Side-chain replacements in a minibinder against ComK

Target, competence protein ComK from Bacillaceae: MEQDVVENYIVNKDTLALVPYFKGEAKTLIYEKGKKPILAKKTPLKILDDACIAGGASLEGRNKAVRERTNIQKKRPVPVNLDHMIYAFPVMSYLATDNEWVFIHHLIGFEHAAPSKDKGKTVLTFSDQQKLTVRASKYSIKQQMQRTHTCIVEFNPKNDAS

Starting binder, 84 residues: MELKTVRRLLAAGRPLTEDEIQDVVDEIMDEVDWILYELGISWENVDMQELGLKILNEFKKSKKKGSYEKYKKRIRKTVERKFN

The site on ComK comprises H112 on a strand, helical residues K138, Y139, S140 and K142, and loop residues K74, A113, P115, K119, G120 and S137. The binder faces it mainly with helix 2, joined by the following loop and helix 3. All structures and effects described here are computed predictions and have not been verified by measurement.

Every replacement is in the binder. Each design is compared with the baseline, the best design up to that point, which is initially the starting binder.

Design 1. D19R, D23K, D33S and Y37F are predicted to render the binder far less sticky toward the target. No reliable bound arrangement emerges. All four positions lie on helix 2. In the baseline, D19 grazes target Q73, D23 forms a salt bridge with target K74, and Y37 rests against target H112. D33 hydrogen-bonds to target H112 and to the backbone of target K138 and Y139. Serine may be too short for these bonds, and lysine at 23 would turn an attraction into a repulsion.

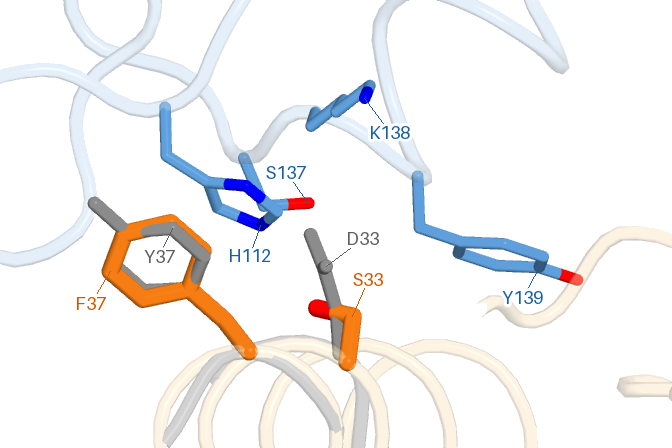
D33S and Y37F on the baseline pose near target H112, K138 and Y139, with old side chains gray, new ones orange and target residues blue. The close-ups each come from a single predicted structure, whose polar contacts are dashed; only those that persist from model to model count as bonds in the text.

Design 2. For the D30N, D33N and Y37R variant, the modelled interface binds far worse. The binder's placement becomes uncertain. Baseline D30, on helix 2, hydrogen-bonds to target S137. Asparagine keeps roughly the shape of aspartate but loses its charge, which may matter on this lysine-rich surface. Arginine at 37 also adds positive charge where a ring lay against target H112.

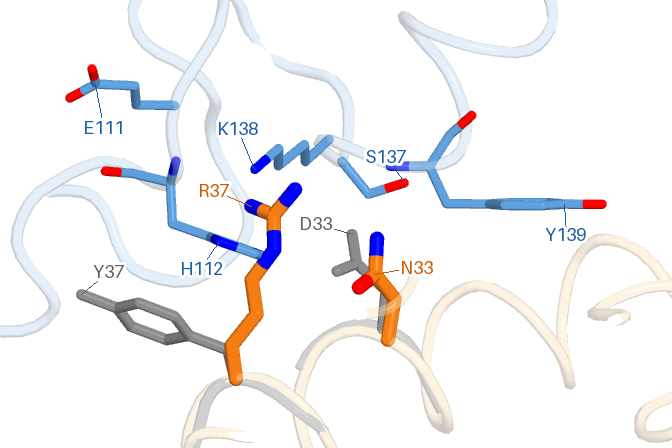
D33N and Y37R on the baseline pose near target H112, S137, K138 and Y139.

Design 3. In terms of binding the target, D30V, W34D and Q49D presumably make the binder far inferior to the baseline. It finds no well-defined position. Baseline W34, on helix 2, lies against target H112, P115 and K119, a broad surface that a small, charged aspartate is unlikely to cover. Valine at 30 has no side-chain group to hydrogen-bond with target S137. Q49, on helix 3, has no lasting target contact to lose.

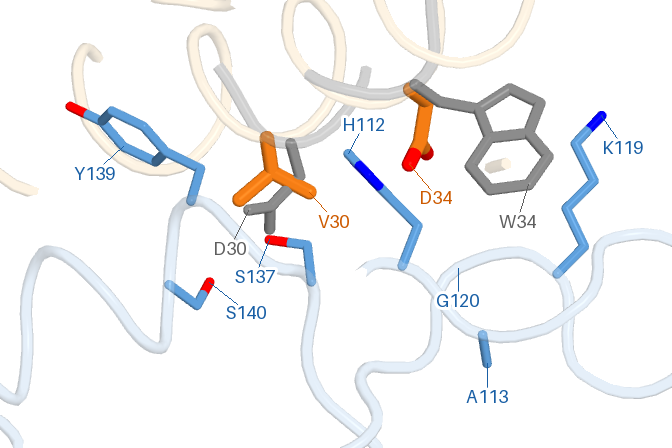
W34D and D30V near target H112, K119 and S137.

Design 4. D23H, D33G, E38D and Q49R likely give a much poorer binder than the baseline. The complex cannot be modelled with confidence. Glycine removes the side chain that bonds to target H112 and the nearby backbone, and it tends to destabilize helices. Histidine at 23 gives up the charge that pairs with target K74. E38, on helix 2, only brushes target K119 in the baseline.

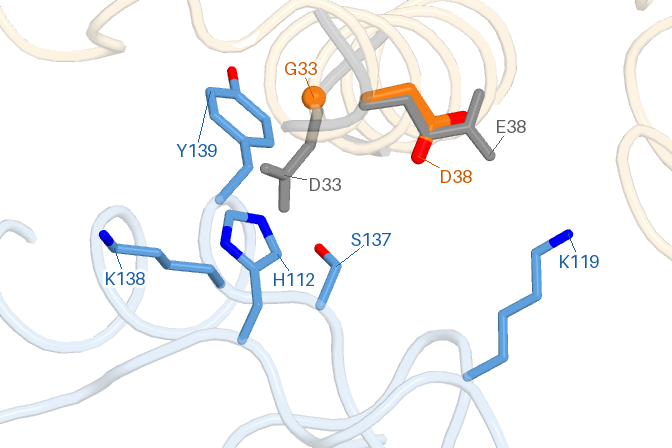
D33G and E38D on the baseline pose near target H112, K119, K138 and Y139.

Design 5. D26N, W34L, Y37E and M48G are expected to make the binder much less sticky. Its bound position is unresolved. Baseline D26, on helix 2, makes only glancing contact with target Y139 and R147, while M48, on helix 3, rests on target Y139. D33 is retained, but both rings against target H112 and the methionine side chain are gone, so lost packing is a plausible cause.

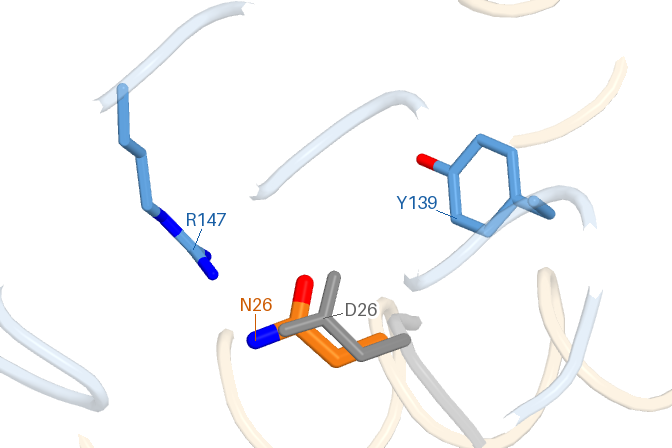
D26N on the baseline pose near target Y139 and R147.

Design 6. With D30E, D33S, Y37H and Q49R, the interface is predicted to bind far worse. No dependable docking is found. Glutamate keeps the charge at 30 but lengthens the side chain that meets target S137, and serine again removes the carboxylate at 33. Histidine keeps a ring at 37, although its effect cannot be separated from the others.

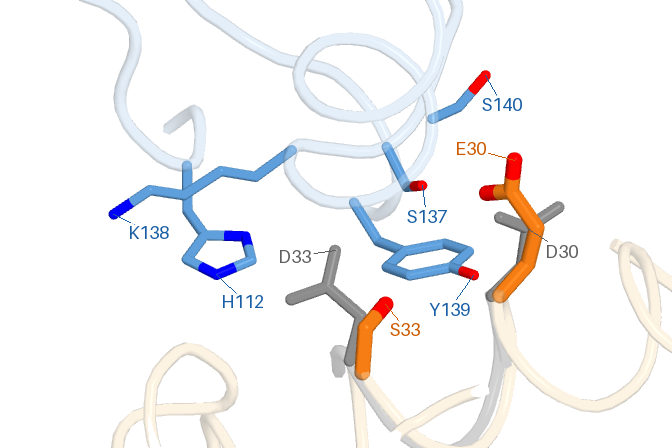
D33S and D30E near target H112, S137, K138 and Y139.

Design 7. D26G, D30F, W34G and M48L presumably leave the binder far inferior to the baseline. The model does not settle on a complex. Phenylalanine puts a nonpolar ring where D30 bonds to target S137, and glycine at 34 removes the packing against target H112, P115 and K119. The new glycines may also loosen helix 2. Leucine at 48 is a milder change, staying hydrophobic.

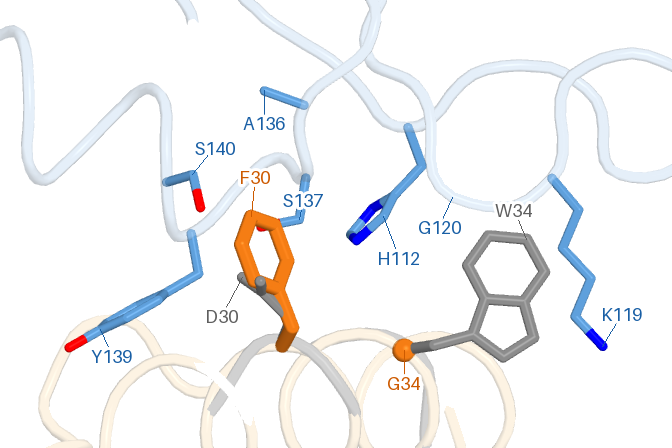
D30F and W34G on the baseline pose near target H112, K119 and S137.

Design 8. The D23T, D33K, W34D and Y37R variant is likely a far poorer binder. It has no credible bound orientation. Lysine reverses the charge at 33 and cannot accept hydrogen bonds from the target backbone. The variant also discards the acid that pairs with target K74 and the rings that flank target H112, so several causes are possible.

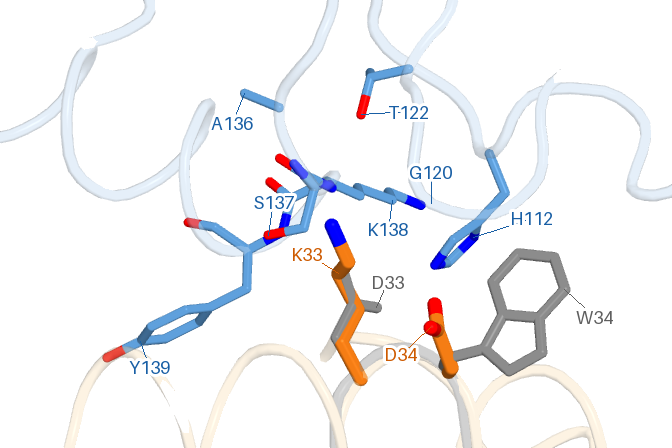
D33K and W34D on the baseline pose near target H112, K138 and Y139.

Design 9. D30E, D33A and E38N render the binder far less sticky in the prediction. Where it would sit is unclear. Alanine suits a helix, but its methyl group cannot reproduce the bonds from D33 to target H112 and the backbone. That loss seems more serious than changing the marginal E38, though the longer acid at 30 may contribute.

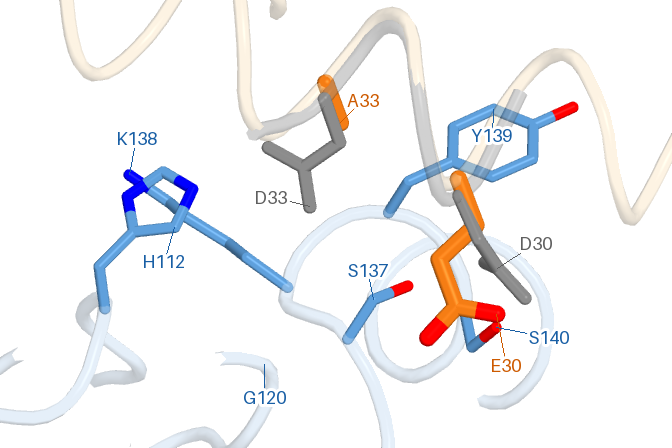
D30E and D33A on the baseline pose near target H112, S137, K138 and Y139.

Design 10. For M29L, D33A and Y37H, the computed interface binds far worse. Again there is no reliable placement. Baseline M29, on helix 2, lies against target Y139. Leucine preserves its hydrophobic character and histidine preserves a ring at 37, leaving the loss of the D33 carboxylate as the leading suspect.

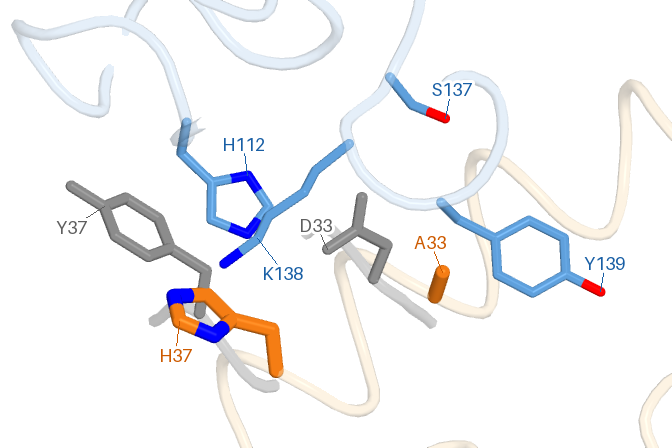
D33A and Y37H near target H112, S137, K138 and Y139.

Design 11. D23N, D26E, D33E and E38D presumably make the binder far inferior in binding the target. No convincing complex forms in the model. Position 33 stays acidic, so charge there is not enough on its own. The extra methylene of glutamate may misplace the carboxylate against the target backbone, but the simultaneous loss of the salt bridge to target K74 clouds this inference.

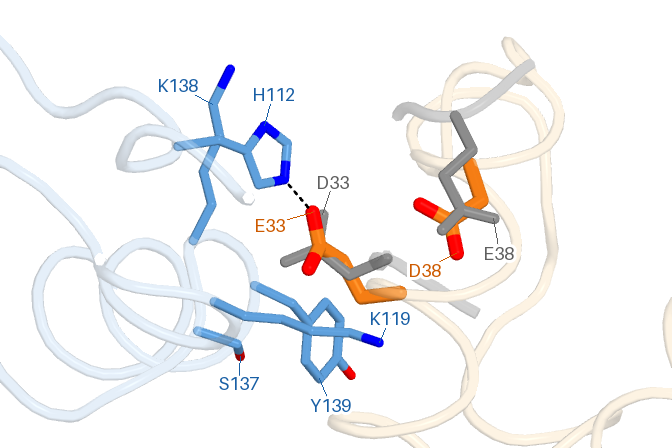
D33E and E38D near target H112, K119, K138 and Y139.

Design 12. D26K, M29L, D33S and Q49H probably yield a much poorer binder than the baseline. Its orientation is undetermined. D23, D30, W34 and Y37 are all retained, yet they do not secure the interface. Serine may again fail to stand in for D33, and lysine at 26 could bring positive charge near target R147.

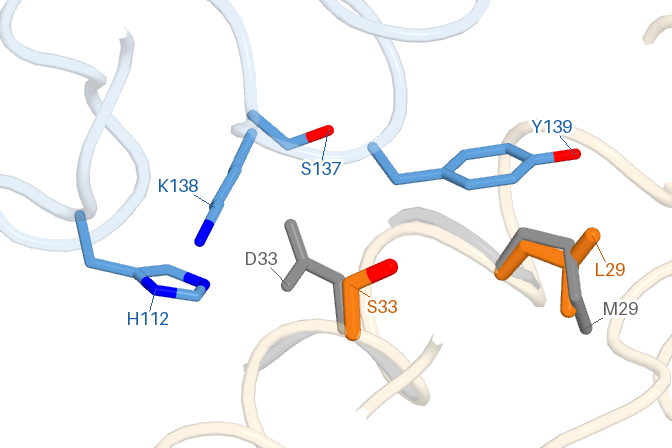
D33S and M29L on the baseline pose near target H112, S137, K138 and Y139.

Design 13. D26N, M29R, Y37W and E38K are predicted to leave the binder far less sticky. The bound arrangement is uncertain even though D30, D33 and W34 remain. The face becomes more positive, with a lysine replacing the acid near target K119 and an arginine replacing the methionine on target Y139. Tryptophan might also crowd target H112. The baseline contacts do not single out a cause.

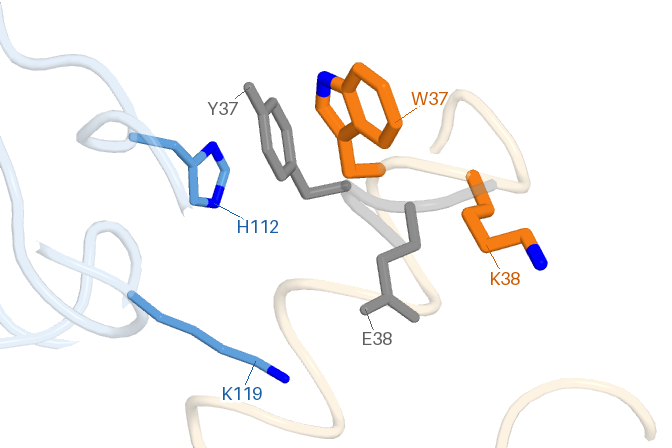
Y37W and E38K on the baseline pose near target H112 and K119.

Design 14. For the Y37H, W43F and K73E variant, the interface is predicted to bind far better. H37 keeps the packing against target H112 and adds a hydrogen bond to it, as an imidazole ring can do both. In the loop after helix 2, F43 keeps the contacts of W43 with target K138, Y139 and K142 but no longer reaches target F110. Position 73, on helix 4, makes no persistent contact before or after, although its new charge may suit the basic site.

The added bond is an appealing explanation, but no replacement is isolated, and Y37H also occurs in designs 6 and 10, which lack D33. All three replacements are carried into the new baseline.

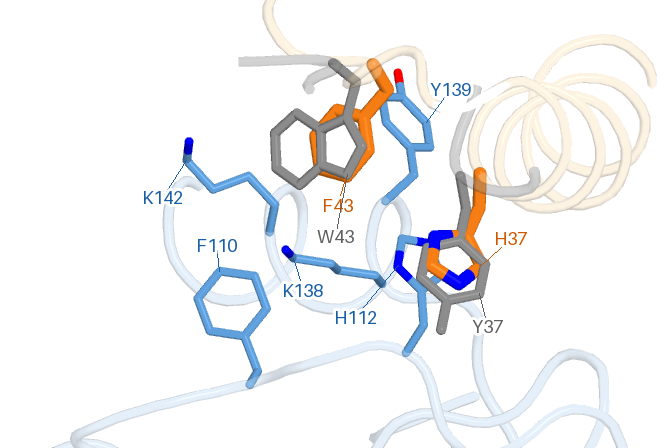
W43F and Y37H near target F110, H112, K138, Y139 and K142.

Design 15. A12L, D19N, M29Q and K72E presumably make the binder superior to the baseline. K72, on helix 4, sits near the like charge of target K119, whereas E72 has no steady contact, so relief of repulsion may contribute. Q29 lies against target Y139 as methionine did, suggesting that a polar tip is tolerated there. Position 19 skims target K74 before and after, and position 12, on helix 1, has no regular target contact. The gain cannot be assigned to one replacement, and all four enter the baseline.

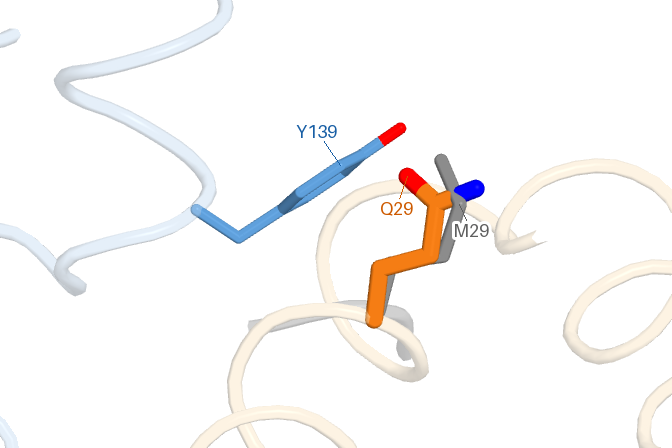
M29Q beside target Y139.

Design 16. Q29S, D33N, E44F and M48T likely produce a far poorer binder than the baseline. No trustworthy placement remains. Baseline E44, in the loop, forms a salt bridge with target K142 that phenylalanine cannot make. Serine and threonine shorten the side chains resting on target Y139. Asparagine at 33 swaps an acceptor oxygen for a donor group, which may disrupt the bonds to the target backbone.

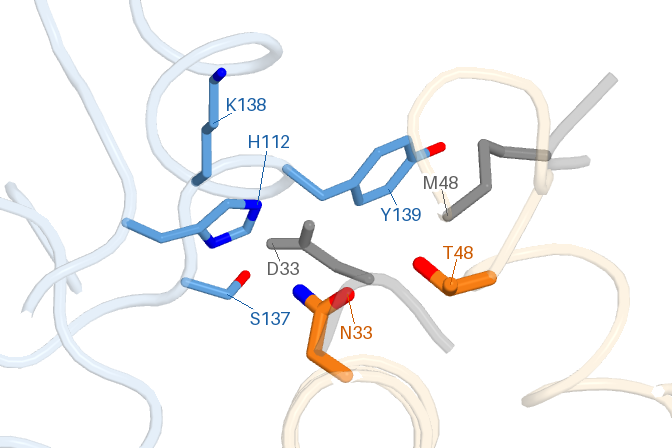
D33N and M48T near target H112, S137, K138 and Y139.

Design 17. N19F, Q29W, D33L and E44Q are expected to render the binder far less sticky. The model gives no clear binding mode. Leucine resembles aspartate in branching but cannot form its side-chain hydrogen bonds, and glutamine at 44 removes the charge paired with target K142. Large rings at 19 and 29, by target K74 and Y139 respectively, evidently do not compensate.

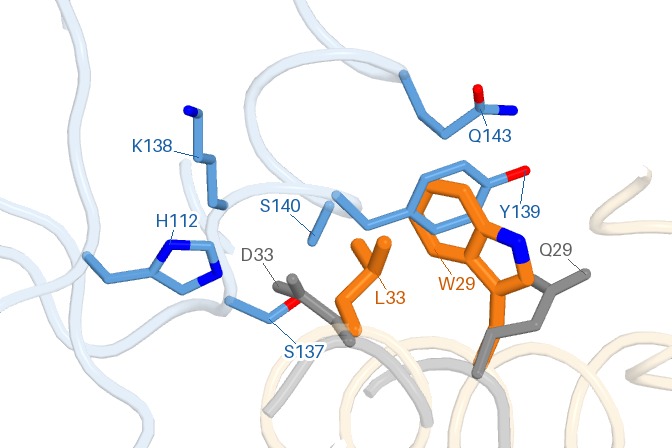
D33L and Q29W on the baseline pose near target H112, S137, K138 and Y139.

Design 18. With D30H, D33T, H37Y and F43V, the modelled interface binds far worse. The binder cannot be confidently located on the target. The acids that bond to target S137 and H112 are removed, and tyrosine returns to 37, where it previously only packed. Valine offers less surface than F43 for target K138, Y139 and K142. Any of these changes could contribute.

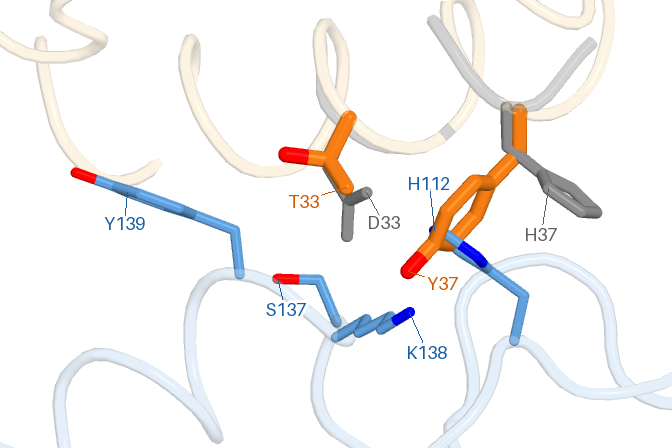
D33T and H37Y on the baseline pose near target H112, S137, K138 and Y139.

The best design overall is design 15, which carries A12L, D19N, M29Q, Y37H, W43F, K72E and K73E. Its interface is modelled with confidence, and it is predicted to bind far better than the starting binder.

Final binder: MELKTVRRLLALGRPLTENEIQDVVDEIQDEVDWILHELGISFENVDMQELGLKILNEFKKSKKKGSYEKYEERIRKTVERKFN

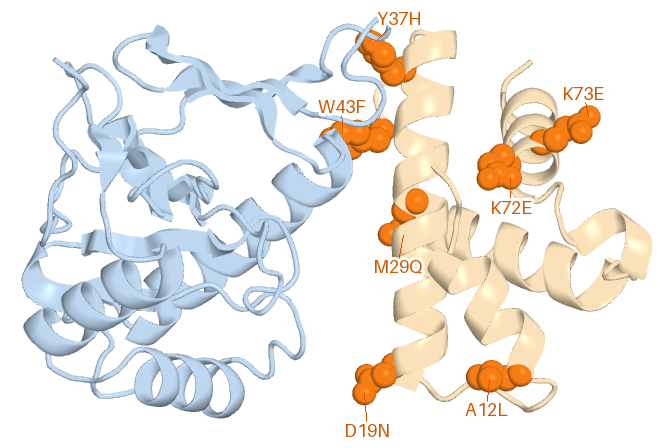
The whole final complex, with the target pale blue, the binder pale orange and side chains that differ from the start as orange spheres.

Against this site, the predictions favor a short acid at binder position 33, where aspartate bonds to target H112 and the backbone of target K138 and Y139. Every design that replaces it is predicted to be far worse, although it is never replaced alone. Around it, the favored side chains are aspartate at 30 for target S137, tryptophan at 34 for target H112, P115 and K119, and histidine at 37 to both pack and hydrogen-bond with target H112. Target Y139 is met by a ring at 43 and long, uncharged side chains at 29 and 48. Acids at 23 and 44 pair with target K74 and K142.

The predictions argue against neutralizing or resizing the acids at 30 and 33, stripping the rings from 34 and 43, or adding positive charge toward the target's lysines. Binder R76 still lies near target K119, a possible remaining repulsion that is untested. Because replacements are always made in groups, these preferences are inferences from combined effects.